Biochemist: How does the starting nanobody sit on its target, a bacterial toxin or one domain of it?

The target is: MIFEYDPDKNNTNKVKHGIDFEEAKLLWCDPMRLEIPAKNTDEPRFLVIGLIDEKHWSAVVTYRNKNIRIISVRRARKEEVGLYESI

The starting design is: QLQLVESGGGLVQPGGSLRLSCEASGFSLSDLAPGWYRQAPGKQRELVAFIDFAGRTRYADSVKGRFTISRDNAKNTVYLQMNSLRPEDTAIYYCAAWIFRSGELVLYWGKGTPVTVSS

Here is the predicted structure of the unmutated complex.
């Protein structure tokens, strides 16, 4: 897997949400992660829900060729955790 | 608007099989993460099977090995193949679909199709 992101967004995300996009790569180590389509007006985006170190996180991404572009990452919301845990 | 219409329910004997279908309209199924829920009388609605955008499938423990979710994007349809049916599988089965929009997960529901497993 090859990841890409905006370095300025990476720093802002760390300050705002307590995780940077390098740490967020670990989300793709969760074999139980879920990928949900996101409605948007430009390129296709996806919500990725999964675990990093026993905590639930949600990343907004887009896929470009072989690359995963991370747009934002935050703690998963209640409904997102509910879906992840419902099976 | 997105509509989900289930079909294929009915009465079946224990050990039998049914295939449920759910046709989506107003949206491409390829833009959704679909699943099947069920609700038995007096019980809460529960997730039975789910397939995400990447094609990963997840099943409730009670149906693993007996039920299979699949989808046909060309027909805009998601399926639930139910084998080795048991009386405890009796429920109303609902097609459902997840999409992330405006910062929230949104869940859309079909109207349900009843399944009865009885001698």
């Amino acid at each position: 897997m090859i990841f890409e992101y905006d370095p300025d967004k990476n720093n802002t995300n760390k300050v705002k949400h307590g995780i940077d996009f390098e740490e967020a790569k670990l989300l793709w180590c969760d074999p139980m992660r879920l990928e949900i389509p996101a409605k948007n007006t430009d390129e296709p985006r996806f919500l990725v829900i999964g675990l990093i170190d026993e905590k639930h996180w949600s990343a907004v991404v887009t896929y470009r060729n072989k690359n995963i572009r991370i747009i934002s990452v935050r703690r998963a919301r209640k409904e997102e955790v509910g879906l992840y845990e419902s099976i | 608007q997105l509509q989900l219409v289930e079909s294929g329910g009915g009465l079946v004997q224990p050990g039998g099989s049914l295939r449920l279908s759910c046709e989506a309209s107003g949206f491409s199924l390829s833009d959704l993460a679909p699943g099947w829920y069920r609700q038995a009388p007096g019980k809460q609605r529960e997730l039975v099977a789910f397939i995400d955008f990447a094609g990963r499938t997840r099943y409730a423990d009670s149906v693993k090995g007996r039920f299979t979710i699949s989808r046909d994007n060309a027909k805009n349809t998601v399926y639930l193949q139910m084998n080795s049916l048991r009386p405890e599988d009796t429920a109303i089965y609902y097609c459902a679909a997840w999409i992330f929009r405006s910062g929230e997960l949104v869940l859309y529901w079909g109207k349900g199709t009843p399944v009865t497993v009885s001698s």

Structural biologist: Its CDR2 and CDR3 loops hydrogen-bond to the target's backbone at Glu35, Pro37 and Lys39. Binder Phe50, Trp98, Phe100 and Leu105 cover a hydrophobic surface that includes target Leu34, Ile36, Leu47 and Leu83. Numbering is sequential along each chain. All the complexes are computed models and all the outcomes are predictions, not measurements.

Biochemist: The first edit is arginine 101 to glutamate, in CDR3, where the arginine rests against target Lys39. Is this design worse at binding than the start?

Structural biologist: No, it's predicted to be better, and becomes our baseline. Glu101 keeps the contact and adds a salt bridge, so opposite charges probably explain the gain.

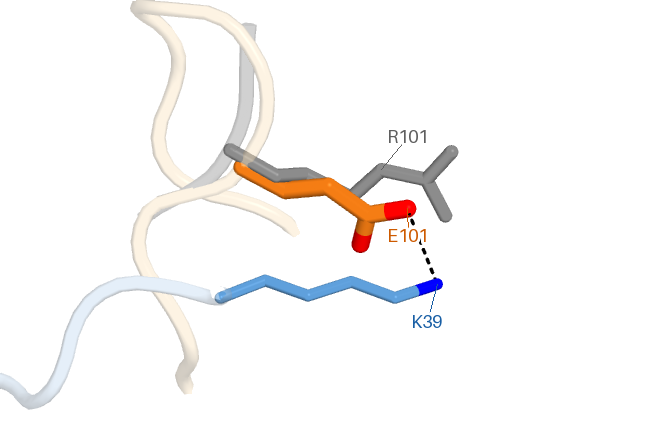
Arginine 101 to glutamate beside target Lys39, with the old side chain gray, the new one orange and target residues blue. In every panel, a dashed line is a polar contact in that particular model; some don't hold up in repeat predictions, and the text doesn't count them.

Biochemist: Next come aspartate 31 to glycine in CDR1 and glutamate 104 to arginine in CDR3. The old residues graze target Pro37 and Arg77, respectively. If built, would this design beat the baseline?

Structural biologist: Most likely, yes, so both edits carry forward. Gly31 stays peripheral, Arg104 forms a salt bridge with target Glu79, and binder Leu105 now reaches that glutamate too. The bridge may outweigh repulsion from nearby Arg77, though neither edit is tested alone.

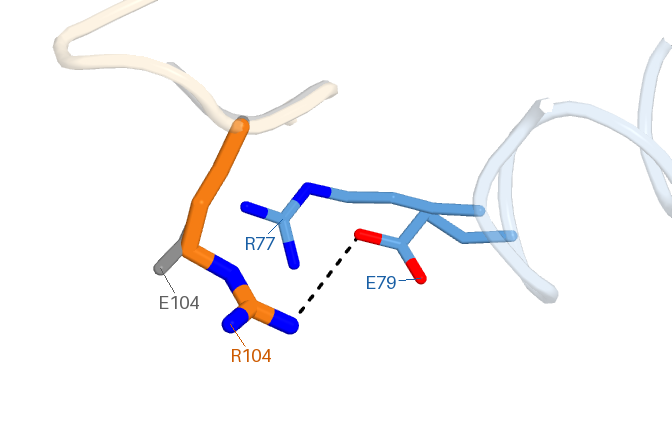
Glutamate 104 to arginine, with target Arg77 and Glu79.

Biochemist: In CDR2, Phe50 covers target Leu34, Ile36 and Leu83, while Asp52 hydrogen-bonds to the backbone of target Glu35. Would phenylalanine 50 to tryptophan with aspartate 52 to glutamate bind less well?

Structural biologist: Yes, far less well in the prediction. Trp50 trades Leu83 for target Ile87, Glu52 loses the hydrogen bond, and binder Phe53 loses its backbone pairing with Glu35. The larger side chains may push the loop off the target strand.

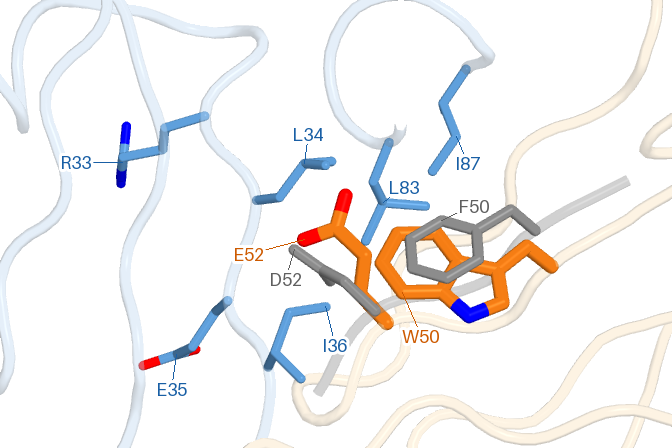
Phenylalanine 50 to tryptophan and aspartate 52 to glutamate, with target Arg33 through Ile36, Leu83 and Ile87.

Biochemist: Trp98 in CDR3 leans on target Leu83. Is tryptophan 98 to tyrosine worth pursuing?

Structural biologist: Not for binding, which is predicted to be about the same, so the baseline stays. Tyr98 still meets Leu83, suggesting that a smaller ring suffices.

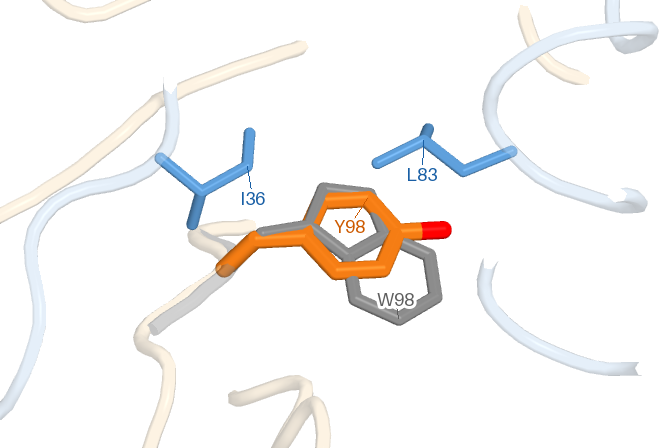
Tryptophan 98 to tyrosine, with target Ile36 and Leu83.

Biochemist: Take aspartate 52 to serine alone, at that hydrogen bond to the target's Glu35 backbone. Which binds more strongly, this design or the baseline?

Structural biologist: The baseline, by a large predicted margin. Ser52 hardly reaches Glu35, binder Phe53 again loses its backbone pairing, and binder Phe50 leaves target Leu83. Both longer and shorter replacements accompany this disruption, so aspartate probably has the geometry to seat the loop.

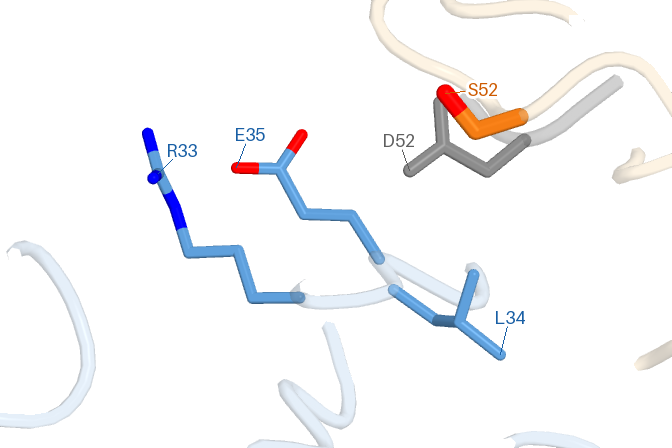
Aspartate 52 to serine, with target Arg33, Leu34 and Glu35.

Biochemist: Binder Phe53 touches target Glu35, Pro37 and Phe46, and Glu101 pairs with target Lys39. What's your estimate for phenylalanine 53 to tyrosine plus glutamate 101 to leucine?

Structural biologist: Binding weakens, by this estimate. Tyr53 keeps the old contacts, while Leu101 touches Lys39 but cannot form a salt bridge. That loss is the likelier cause, although the edits aren't separated.

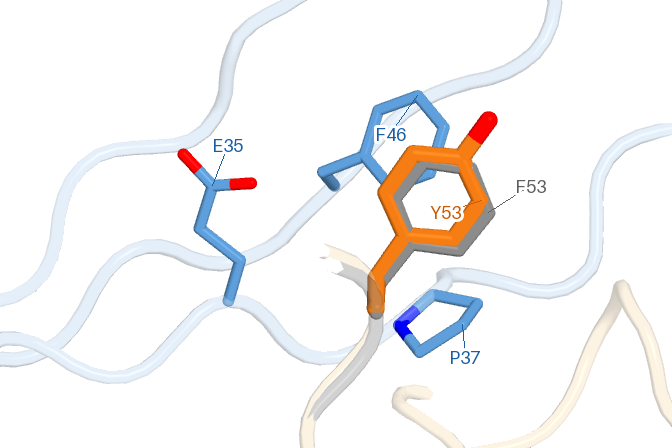
Phenylalanine 53 to tyrosine, with target Glu35, Pro37 and Phe46.

Biochemist: Leu32 in CDR1 only brushes target Pro37. Is leucine 32 to phenylalanine worse than the baseline?

Structural biologist: No, they're predicted to be comparable, and leucine stays. The ring remains at the margin, and binder Ala33 loses contact with target Ile36 at no apparent cost.

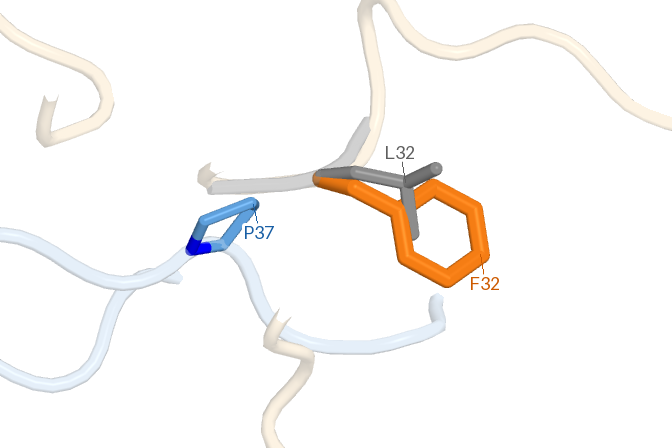
Leucine 32 to phenylalanine, with target Pro37.

Biochemist: Arg58 in CDR2 hydrogen-bonds to the backbones of target Met32 and Tyr84, and lies against Met32 and Ile87. Would arginine 58 to asparagine beat the baseline?

Structural biologist: Probably not; it's expected to fall short. Asn58 retains only the Ile87 contact, and binder Arg56 no longer rests on target Arg33. Asparagine can donate hydrogen bonds, but seems to lack arginine's reach.

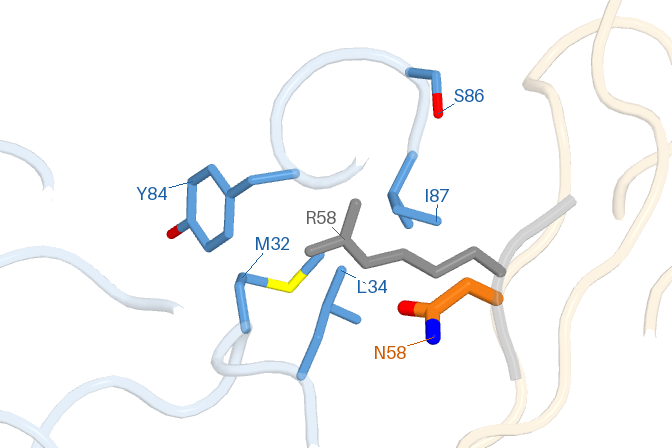
Arginine 58 to asparagine, with target Met32, Tyr84 and Ile87.

Biochemist: Now combine phenylalanine 53 to tyrosine, alanine 54 to arginine and arginine 104 to leucine. Phe53 lies along target Glu35, Ala54 barely reaches it, and Arg104 pairs with target Glu79. Would this bind less well?

Structural biologist: Yes, much less well, as modeled. Tyr53 keeps its backbone pairing, and Arg54 gains a Glu35 salt bridge and contact with target Tyr63. But Leu104 rests on target Arg77 with no bridge to Glu79, and binder Phe50 loses target Leu83. Those losses may contribute, though no single edit can be blamed.

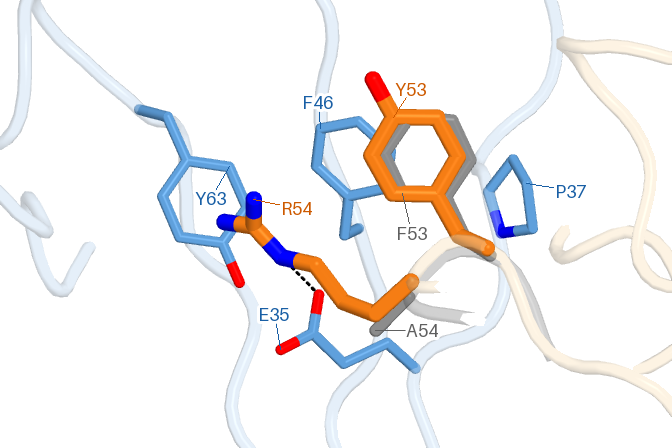
Phenylalanine 53 to tyrosine and alanine 54 to arginine, with target Glu35, Pro37, Phe46 and Tyr63.

Biochemist: Phenylalanine 53 to threonine removes the ring against target Pro37 and Phe46. It comes with tyrosine 59 to tryptophan, at a CDR2 position skimming target Ile87. Is the pair worth pursuing?

Structural biologist: Not for predicted binding, which is essentially unchanged, so neither is kept. Thr53 preserves the backbone pairing, still touches Pro37 and Phe46, and adds hydrogen bonds to target Glu35. Trp59 stays marginal. The new bonds may offset binder Phe50 losing target Leu83 and binder Arg56 losing its Glu35 salt bridge.

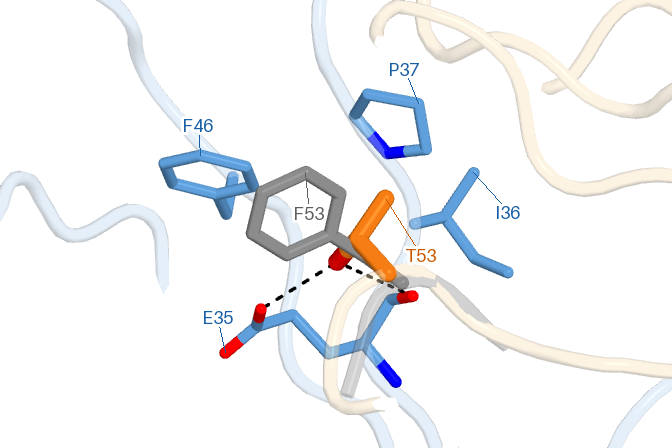
Phenylalanine 53 to threonine, with target Glu35, Ile36, Pro37 and Phe46.

Biochemist: Binder Ala54 makes little contact with target Glu35. How does alanine 54 to histidine rank against the baseline?

Structural biologist: The baseline is predicted to bind more strongly. His54 hydrogen-bonds to target Glu35 and Tyr63, but binder Phe53 loses its packing against Glu35, and binder Arg56 against target Arg33. Accommodating the ring may cost more than its bonds return.

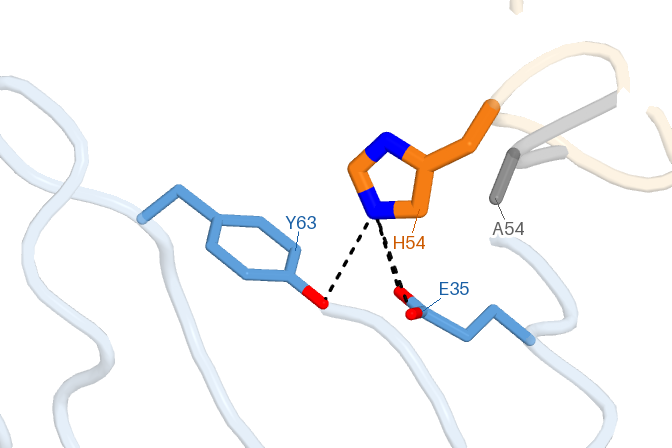
Alanine 54 to histidine, with target Glu35 and Tyr63.

Biochemist: Phe100 in CDR3 pairs its backbone with target Pro37 and Lys39, and touches Ala38, Leu47 and Val60. Does phenylalanine 100 to isoleucine strengthen, weaken or preserve binding?

Structural biologist: It preserves it, by this estimate, and the baseline stands. Ile100 keeps both backbone bonds and trades Val60 for packing against target Ile36 and Pro37. Another hydrophobic shape apparently serves.

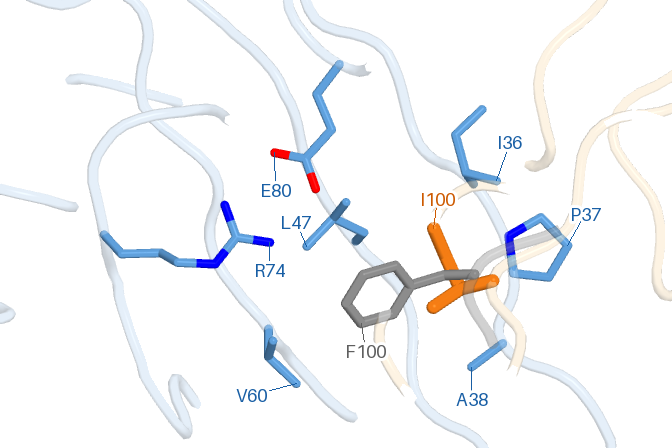
Phenylalanine 100 to isoleucine, with target Ile36, Pro37, Ala38, Leu47 and Val60.

Biochemist: Consider arginine 56 to serine, arginine 58 to lysine and glutamate 101 to leucine. On the target, the old residues hold Glu35, the Met32 and Tyr84 backbones, and Lys39, respectively. Is this design worse?

Structural biologist: Yes, it's predicted to be worse. Ser56 has no stable contact, Lys58 touches only target Leu34, and Leu101 merely rests on Lys39. Losing two salt bridges and the backbone bonds plausibly explains it, in unknown shares.

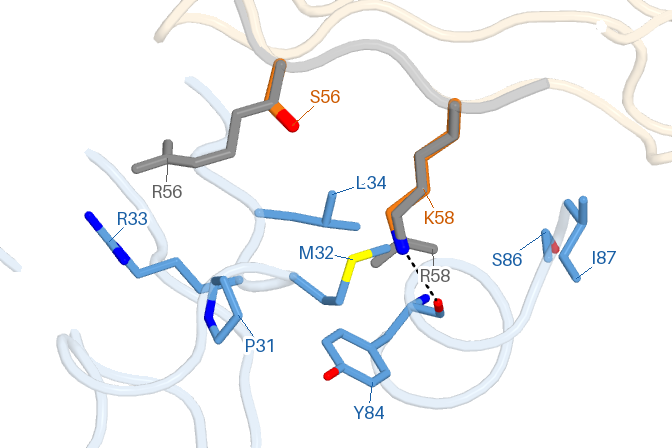
Arginine 58 to lysine and arginine 56 to serine, with target Met32, Arg33, Leu34, Tyr84 and Ile87.

Biochemist: What about glycine 31 to leucine, alanine 54 to lysine and tryptophan 98 to methionine? The first two positions graze target Pro37 and Glu35, and Trp98 meets target Leu83. Would this beat the baseline?

Structural biologist: Most likely, yes, and it becomes the new baseline. Lys54 forms a salt bridge with Glu35 and a hydrogen bond with target Tyr63. Met98 touches target Ile36 as well as Leu83, binder Leu105 gains a backbone hydrogen bond to target Glu79, and Leu31 stays peripheral. Lysine and methionine may fit particularly well, but credit belongs to the set: arginine at 54 also bridges to Glu35, in a design that fares far worse.

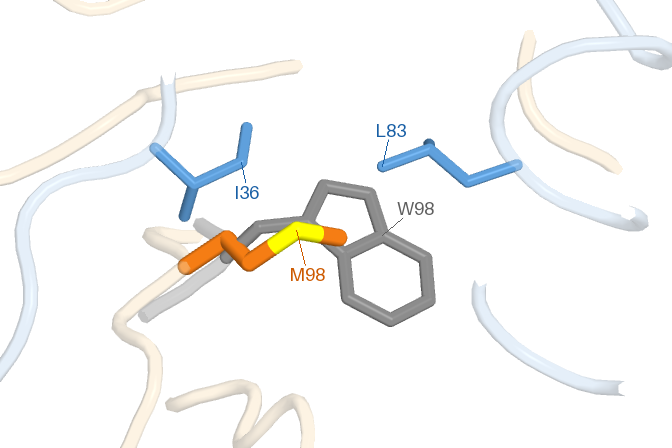
Tryptophan 98 to methionine, with target Ile36 and Leu83.

Biochemist: Here binder Arg58 bonds to the target's Met32 backbone and touches Leu34 and Ile87, while Met98 covers target Ile36 and Leu83. Would arginine 58 to tryptophan with methionine 98 to tryptophan bind less well?

Structural biologist: Yes, the predicted loss is large. Trp98 keeps both contacts, but Trp58 retains only Ile87. Binder Phe50 loses Ile36 and Leu83, and the binder's framework Leu47 loses Ile87. I suspect position 58, given its other replacements, though this pair doesn't isolate it.

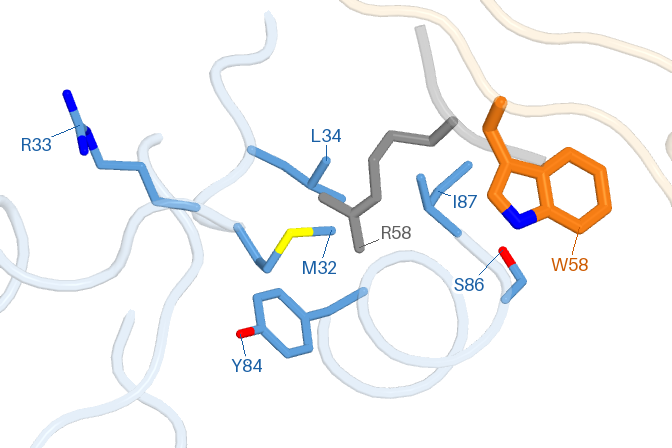
Arginine 58 to tryptophan, with target Met32, Leu34, Tyr84 and Ile87.

Biochemist: Binder Arg56 bridges to target Glu35 while sitting near target Arg33. Is arginine 56 to histidine worth pursuing?

Structural biologist: Not for binding; the prediction is about level, so arginine stays. His56 makes no lasting target contact. Losing an attraction and a repulsion together may roughly cancel.

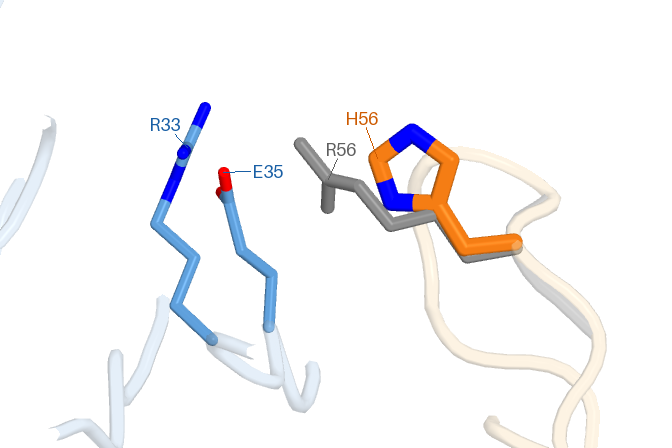
Arginine 56 to histidine, with target Arg33 and Glu35.

Biochemist: Which design ranks best overall?

Structural biologist: The one carrying Leu31, Lys54, Met98, Glu101 and Arg104. It is predicted to bind far better than the start, with a confidently modeled interface.

Its sequence is: QLQLVESGGGLVQPGGSLRLSCEASGFSLSLLAPGWYRQAPGKQRELVAFIDFKGRTRYADSVKGRFTISRDNAKNTVYLQMNSLRPEDTAIYYCAAMIFESGRLVLYWGKGTPVTVSS

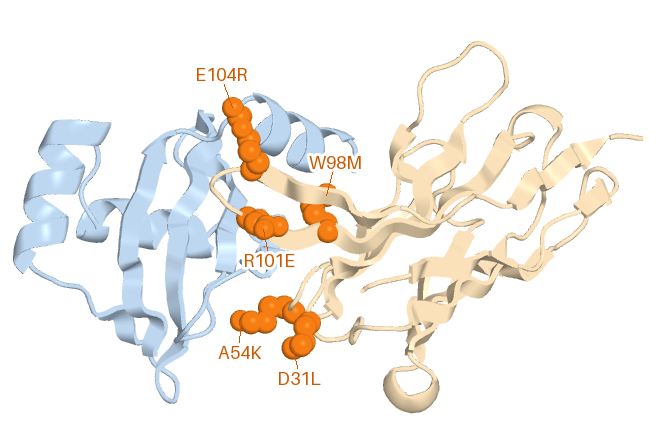
The final complex, with the target pale blue, the binder pale orange and side chains that differ from the start as orange spheres.

Biochemist: So what does this target want from a binder?

Structural biologist: The predictions favor backbone pairing through binder positions 53 and 100, with Asp52 and Arg58 bonding to the target's backbone alongside. Threonine at 53 and isoleucine at 100 keep that pairing in comparable designs. Hydrophobic side chains at binder positions 50, 98, 100 and 105 cover the surface around target Ile36 and Leu83.

Around that core, they favor complementary charge, most clearly Glu101 against target Lys39. Lys54 near target Glu35 and Arg104 near target Glu79 are supported only in combination with other edits, and Arg104's salt bridge is absent from the final model.

They argue against replacing Asp52 or Arg58, giving up the negative charge at 101, or putting histidine at 54. Above all, they favor keeping CDR2 seated against the target's strand.